# Interface changes in a minibinder against a metal-dependent hydrolase

The target was a metal-dependent hydrolase from Euryarchaeota.

Target sequence: MIITDNHMHLDPQGLGIEAAKKFQRAGGTHLFIIYKYAEDYGINVKNEKDFERAYDIVIKMCKRVNDRTDLKAYCIIGIHPAEVVELYKKYGEKKTWDLCMKTFDIIAEKYVEKEIVGIGEIGRPHFPVSDEIMEFSQKVMNEGLKLSRELNCAVQLHLESFENREKFYELEKTVKRYGKKERVIKHFAPPEIKIFEEIEIMPSVIASENNIRKAIKEGNRFLMETDYIDDLKRPGAVMGPKTVPRTTLKLLRAGVLDEEDIFRIHKENIEKVYGIDLNKP

Starting binder: MEEHIPELERKAEEMVASGDPKAEQFGHLLGRVKRFLAAVRNGTLSEDLAELEKEVAQNAFRNSFELLQ

Modelled complex:
């Protein structure tokens, strides 16, 4: 039985491999390890090569999970909108733009070399910023979407909260214009499965029992994730590394999910949006 | 890098007290160094990740000094 966590952060100074082993022991089989911030790897970004150093640590982490466990781990790298805002404030618009564009070239190179399977996180800040900074963040996000379309690779979006239906249609419009909808994943999506199906964007839902019960009432075209943050100073900031397999198996035993739902959520939806085969190396 | 920790801690406190805009970033970097040194001292380095744990700490150590310049 394939059980996939679509969004997990691992930190060499956190639980690291032990978090992956906890996921495996709970029944997990496949996971996506997501770059978060260069600062998490002790790196202060001054140029695009600093991003590459941080990316190489995450890629090595992914390789170590594959080498030391029976899991299949995939690596996702990007330019987090919080980093975009920080760089903008530090270096200004022109230098930050140049840095982001050169960093997307590095991301593209890593994808072509098969070190990663997609782009992420990119998007807009979930915290208040000036209209100028929000507009800049949107422009960087648009270029990341264009890169995803050009490479035909998946992209995971970090966005502000979806407070109303208009937010879903604004996202649809942006993705139609700049990206490839079949490759777009909304990270940390609300369990509004019908509207995500309508706009044809893949929701990745935080794997609380309540969220999955809500999602499955509307359909099974979604992914499950923890957004696990491997930070000993912030234990339990979101979900633990065992939550996806535990919630999946609990809801299977309760008859809320059937085996066809699990096959679609944990395998088919993943393979379609990433353009990969989970049974292959 | 351990011999420098008392001085770096003093610098971190001075940055906070003066409202230095780099205080938060400096504190984060120092935390990465201290975490590694504690893992070495306590014998809790991951067998599989010890090289990456060290690399993160070395990055943080170098960049903490860059912030002081």
């Amino acid at each position: 039985m394939i059980i996939t966590d679509n969004h997990m952060h691992l930190d060499p100074q956190g639980l690291g491999i032990e978090a992956a082993k906890k996921f495996q022991r709970a029944g997990g089989t496949h996971l996506f390890i997501i770059y978060k911030y260069a600062e998490d790897y002790g790196i202060n970004v001054k140029n695009e090569k600093d991003f590459e150093r941080a990316y190489d640590i995450v890629i090595k982490m992914c390789k170590r999970v594959n080498d030391r466990t029976d899991l299949k781990a995939y690596c996702i790298i990007g330019i987090h909108p919080a980093e975009v805002v920080e760089l903008y404030k530090k270096y200004g618009e022109k230098k930050t733009w140049d840095l982001c564009m050169k960093t997307f070239d590095i991301i593209a190179e890593k994808y072509v070399e098969k070190e990663i399977v997609g782009i992420g996180e990119i998007g807009r800040p979930h915290f208040p910023v000036s209209d100028e900074i929000m507009e800049f963040s949107q422009k960087v996000m648009n270029e990341g979407l264009k890169l995803s379309r050009e490479l035909n690779c998946a992209v995971q979006l970090h966005l502000e909260s979806f407070e109303n239906r208009e937010k879903f249609y604004e996202l649809e419009k942006t993705v139609k214009r700049y990206g490839k909808k079949e490759r777009v994943i909304k990270h940390f999506a609300p369990p509004e499965i019908k509207i995500f199906e309508e706009i044809e964007i893949m929701p990745s839902v935080i794997a609380s029992e309540n969220n999955i019960r809500k999602a499955i009432k509307e359909g099974n075209r979604f992914l499950m994730e923890t957004d696990y943050i491997d930070d000993l100073k912030r234990p339990g900031a979101v979900m633990g590394p065992k939550t996806v397999p535990r919630t999946t198996l609990k809801l299977l035993r309760a008859g809320v999910l059937d085996e066809e739902d699990i096959f679609r959520i944990h395998k088919e939806n993943i393979e379609k949006v990433y353009g990969i085969d989970l049974n292959k190396p | 890098m351990e011999e420098h920790i008392p001085e770096l801690e003093r610098k971190a406190e001075e940055m906070v007290a003066s409202g230095d805009p780099k205080a938060e970033q400096f504190g984060h970097l120092l935390g990465r160094v201290k975490r590694f040194l504690a893992a070495v001292r306590n014998g809790t380095l991951s067998e599989d990740l010890a090289e990456l744990e060290k690399e993160v700490a070395q990055n943080a150590f170098r960049n903490s000094f860059e912030l002081l310049q």

All structures and outcomes here were computed, with a prediction rather than an assay settling each comparison.

## 1. N59→Q and A60→Y

Let's talk about N59→Q and A60→Y, made together in helix 3 of the starting binder, the first parent. They badly hurt predicted binding. N59 had hydrogen-bonded to the backbone of target Y41 and rested against G42 and I43, while the binder's A60 shared a backbone hydrogen bond with target G42. The variant could not be placed reliably. So close an approach may leave little room for larger side chains, but neither change was tested alone.

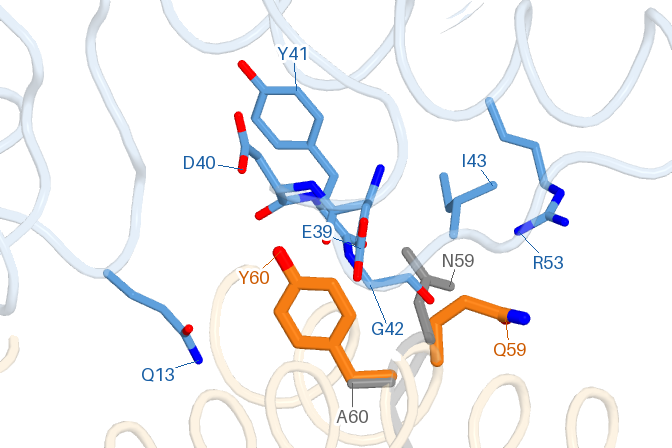
N59→Q and A60→Y are overlaid on the parent's pose, with old side chains gray, new ones orange and target residues, including Y41, G42 and I43, blue. Throughout, dashed lines are the polar contacts of just the one model drawn; the description keeps to bonds found in a majority of the models.

## 2. L52→R

If L52→R was made, the binder was predicted to bind far worse. In helix 3, L52 had lain against target P12 and K60, and with arginine no dependable binding mode emerged. Leucine probably suited the proline ring and the lysine's hydrocarbon stem, whereas arginine brought positive charge beside an already positive residue.

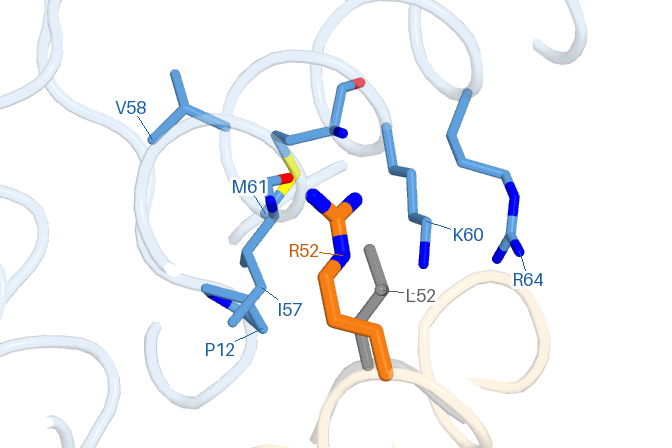
L52→R is overlaid on the parent's pose near target P12, I57, K60 and R64.

## 3. D48→S

For D48→S, the direction of predicted binding was steeply downward. From the loop before helix 3, D48 had formed salt bridges with target K21 and R68 and a backbone hydrogen bond to R64. The variant's placement was uncertain. Serine is short and neutral, so losing the charge pairing was a likely cause.

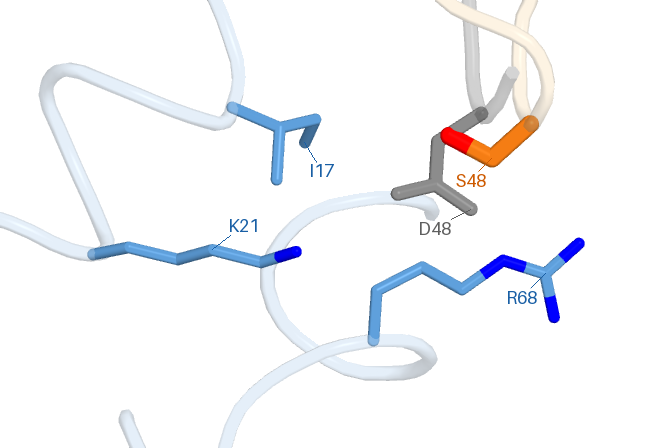
D48→S is shown on the parent's pose with target I17, K21 and R68.

## 4. R32→E

With R32→E introduced, modelled affinity fell sharply. R32, in helix 2, had made a salt bridge with target D11 and hydrogen bonds to Q13 and the backbone of D40. No trustworthy complex was obtained with glutamate, whose side chain cannot donate those bonds and was probably repelled by the acidic patch.

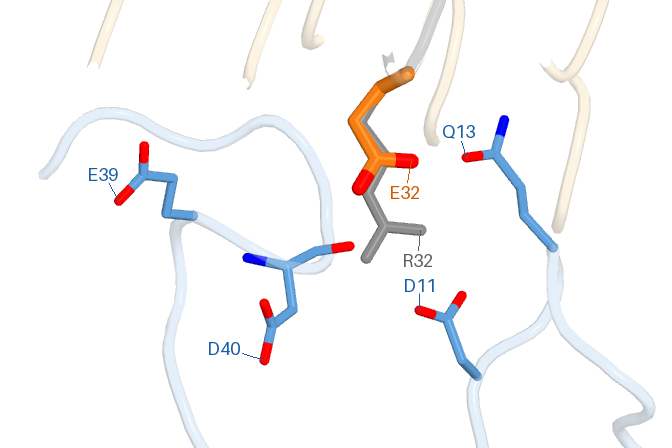
R32→E is laid onto the parent's pose beside target D11, Q13, E39 and D40.

## 5. H28→K and E51→D

After H28→K and E51→D, the binder was expected to bind much more tightly, and this variant became the parent. In helix 2, H28 had touched target E39 and hydrogen-bonded to its backbone; K28 formed a salt bridge with it instead. In helix 3, D51 kept the salt bridge to target R64 with a shorter side chain.

Elsewhere, binder R32 gained contact with target L232 and binder N59 a hydrogen bond to target R53, while binder R35 stopped leaning on target Q13. The new charge pair was a plausible contributor, but the effects of the paired changes could not be separated.

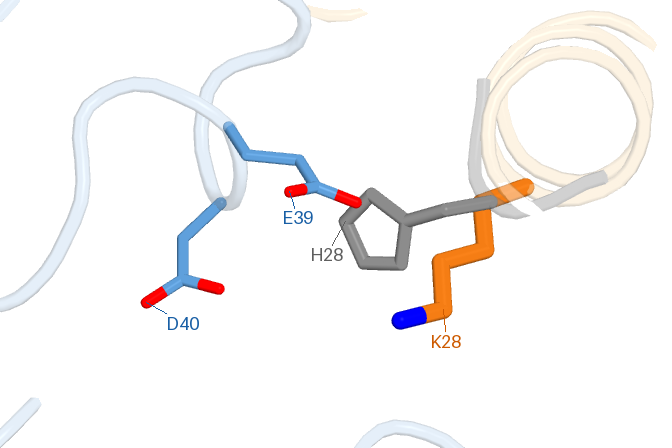
H28→K is shown with target E39 and D40.

## 6. R35→E

Let's talk about R35→E. It greatly weakened predicted binding relative to the new parent. R35, in helix 2, had hydrogen-bonded to the backbone of target Q13 and lain against L232. E35 formed a salt bridge with target K233 instead, and binder E53 and V56 lost contacts with target Q13. A negative charge may have been unwelcome beside the Q13 loop, although the contacts alone did not establish the cause.

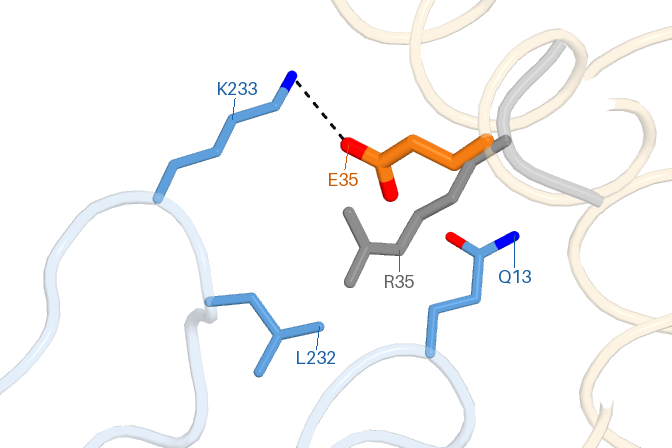
R35→E is shown with target Q13, L232 and K233.

## 7. D48→Q

If D48→Q was made, the binder was expected to bind far worse. The parent's aspartate sat against target I17 and paired with K21 and R68, whereas the variant found no convincing position. Glutamine can form hydrogen bonds but is longer and uncharged. As with serine, polarity alone seemed insufficient at this basic patch.

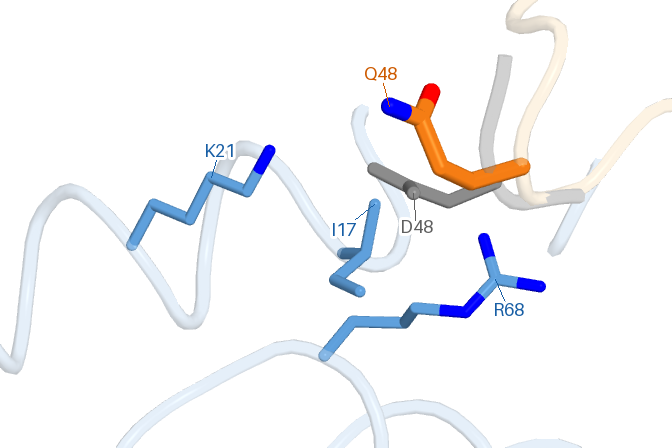
D48→Q appears beside target I17, K21 and R68.

## 8. D48→M and A57→M

For D48→M together with A57→M, computed binding moved strongly downward. Methionine could not replace the salt bridges from D48 to target K21 and R68. A57, in helix 3, had only grazed target Q13. The resulting complex was too uncertain to interpret. Losing the aspartate may have been enough, so the effect of extra bulk at position 57 remained unknown.

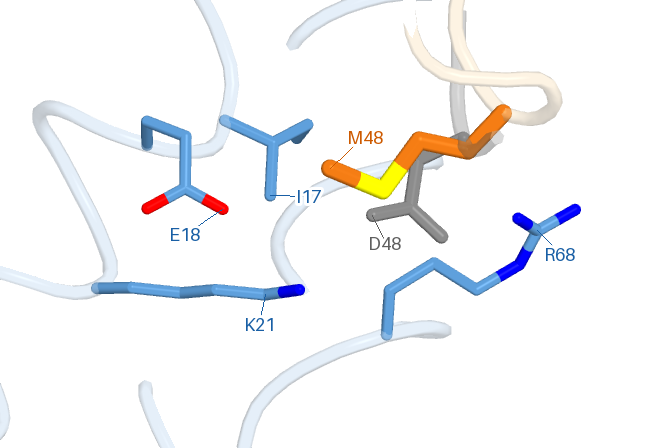
D48→M is overlaid on the parent's pose with target I17, E18, K21 and R68.

## 9. F36→Y

With F36→Y introduced, predicted affinity rose, and the change joined K28 and D51 in the parent. Both phenylalanine and tyrosine at this helix 2 position made only glancing contact with target Q13. Tyrosine keeps the ring and adds a hydroxyl, which might suit a polar interface edge, but the contacts did not explain the gain.

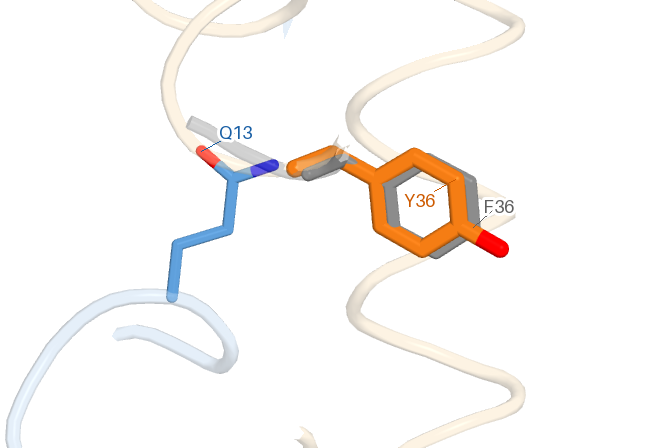
F36→Y is shown with target Q13.

## 10. E55→R

After E55→R, the binder was predicted to bind much more loosely. In helix 3, E55 had rested on target I57 and formed a salt bridge with K60. The arginine variant had no reliable docking arrangement. Reversing the charge probably turned attraction to target K60 into repulsion, echoing the result of L52→R on the same helix face.

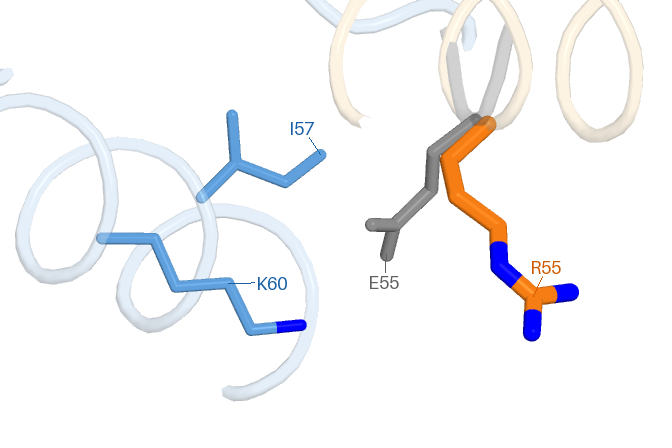
E55→R is laid onto the parent's pose near target I57 and K60.

## 11. N63→S

Let's talk about N63→S. It helped predicted binding and was carried forward in the parent. Toward the end of helix 3, N63 had hydrogen-bonded to the backbone of target G42 and pressed against N44. S63 kept the bond to G42 and added one to the backbone of N44. The smaller side chain probably placed its hydroxyl more comfortably against the main chain of this target loop.

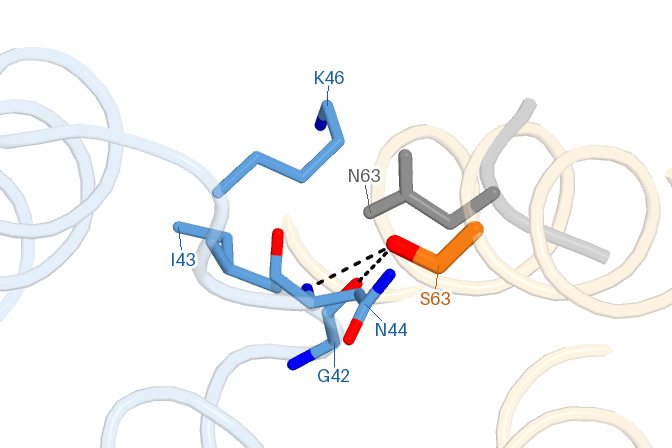
N63→S is shown with target G42, I43, N44 and K46.

## 12. E47→D

If E47→D was made, the binder was predicted to bind about equally well, so the parent kept E47. Either residue at this loop position merely brushed target R68. The change preserved the charge at the fringe of the interface, where side-chain length apparently mattered little.

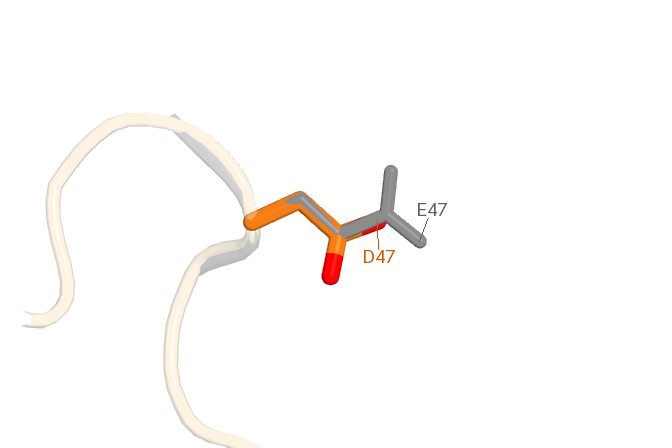
E47→D is shown with no target residue near enough to be drawn.

## 13. E55→D and R62→Y

For E55→D with R62→Y, both in helix 3, the direction of predicted binding was downward. D55 scarcely reached target K60, losing the glutamate's salt bridge and its contact with I57. Y62 removed a positive charge near target R53 but made no lasting contact of its own. Binder R35 also lost its hold on target L232 and lay near the like charge of K233. Aspartate may have been too short at position 55, though either change could have contributed.

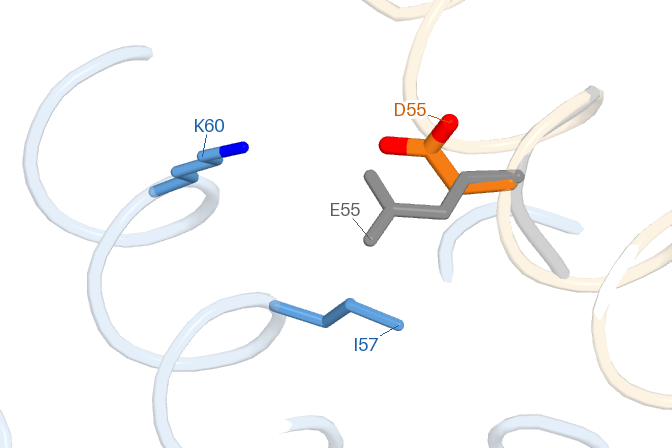
E55→D is shown with target I57 and K60.

## 14. D48→A

With D48→A introduced, computed affinity fell steeply. Alanine removed the carboxylate that had paired with target K21 and R68, and the binder could no longer be positioned with confidence. D48 had also sat near the like charge of target E18, but any relief from that repulsion was apparently outweighed by the lost salt bridges.

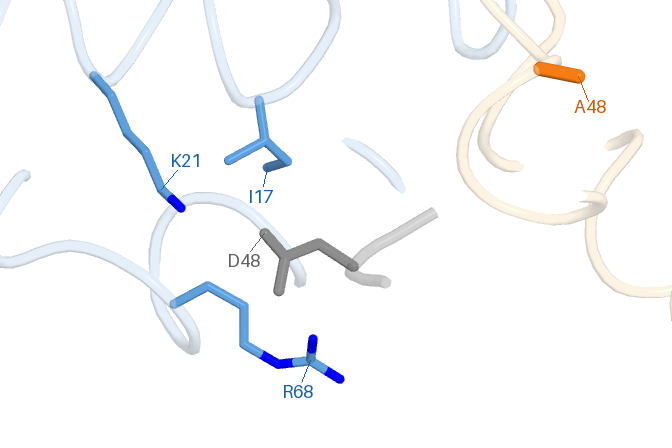
D48→A is overlaid on the parent's pose beside target I17, K21 and R68.

## 15. R35→A

After R35→A, the binder was expected to bind about as before, and the parent kept R35. Arginine had lain against target Q13 and L232 and hydrogen-bonded to their backbones, while alanine only skimmed Q13. Binder E53 and V56 also lost contacts with target Q13, and E53 settled against target P12.

The arginine's contacts therefore seemed dispensable. Because R35→E had shed similar contacts, its large penalty more likely came from adding a negative charge than from removing arginine.

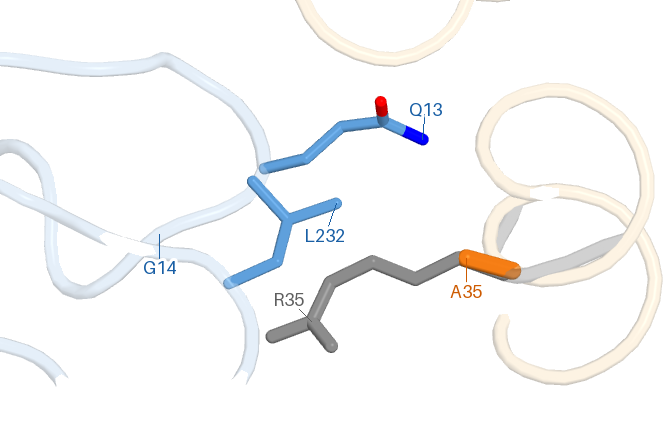
R35→A is shown with target Q13, G14 and L232.

## The best design and what the target wants

The best design carried H28→K, F36→Y, E51→D and N63→S. Its interface was modelled with confidence, and its predicted binding was far better than that of the starting binder.

Final sequence: MEEHIPELERKAEEMVASGDPKAEQFGKLLGRVKRYLAAVRNGTLSEDLADLEKEVAQNAFRSSFELLQ

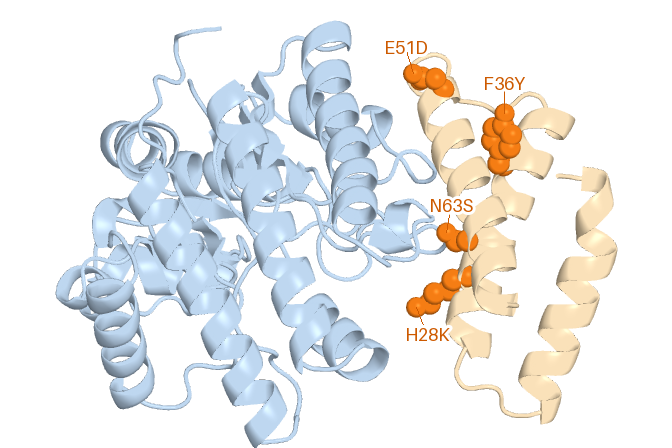
The whole final complex is shown with the target pale blue, the binder pale orange and the side chains that differ from the start as orange spheres.

The predictions favored charges matched to each patch of the target. On the basic side, that meant aspartate at binder position 48 facing target K21 and R68, an acidic residue at 51 facing target R64, and glutamate at 55 reaching target K60. On the acidic side, it meant arginine at 32 facing target D11 and D40. Lysine at 28 and aspartate at 51 were favored as a pair, although the lysine's salt bridge to target E39 was not among the final contacts.

The predictions also favored leucine at binder position 52 against target P12, alongside the untested hydrophobic contacts of binder L49 and V56. A small hydrogen-bonding serine suited position 63 beside the target's G42–N44 loop, and tyrosine was preferred to phenylalanine at 36 for no clear structural reason. Position 35 tolerated alanine, and 47 tolerated aspartate.

By the same predictions, the changes to avoid in the binder were a neutral residue at 48, glutamate at 32 or 35, arginine at 52 or 55, enlarging 59 and 60 together, and combining aspartate at 55 with tyrosine at 62.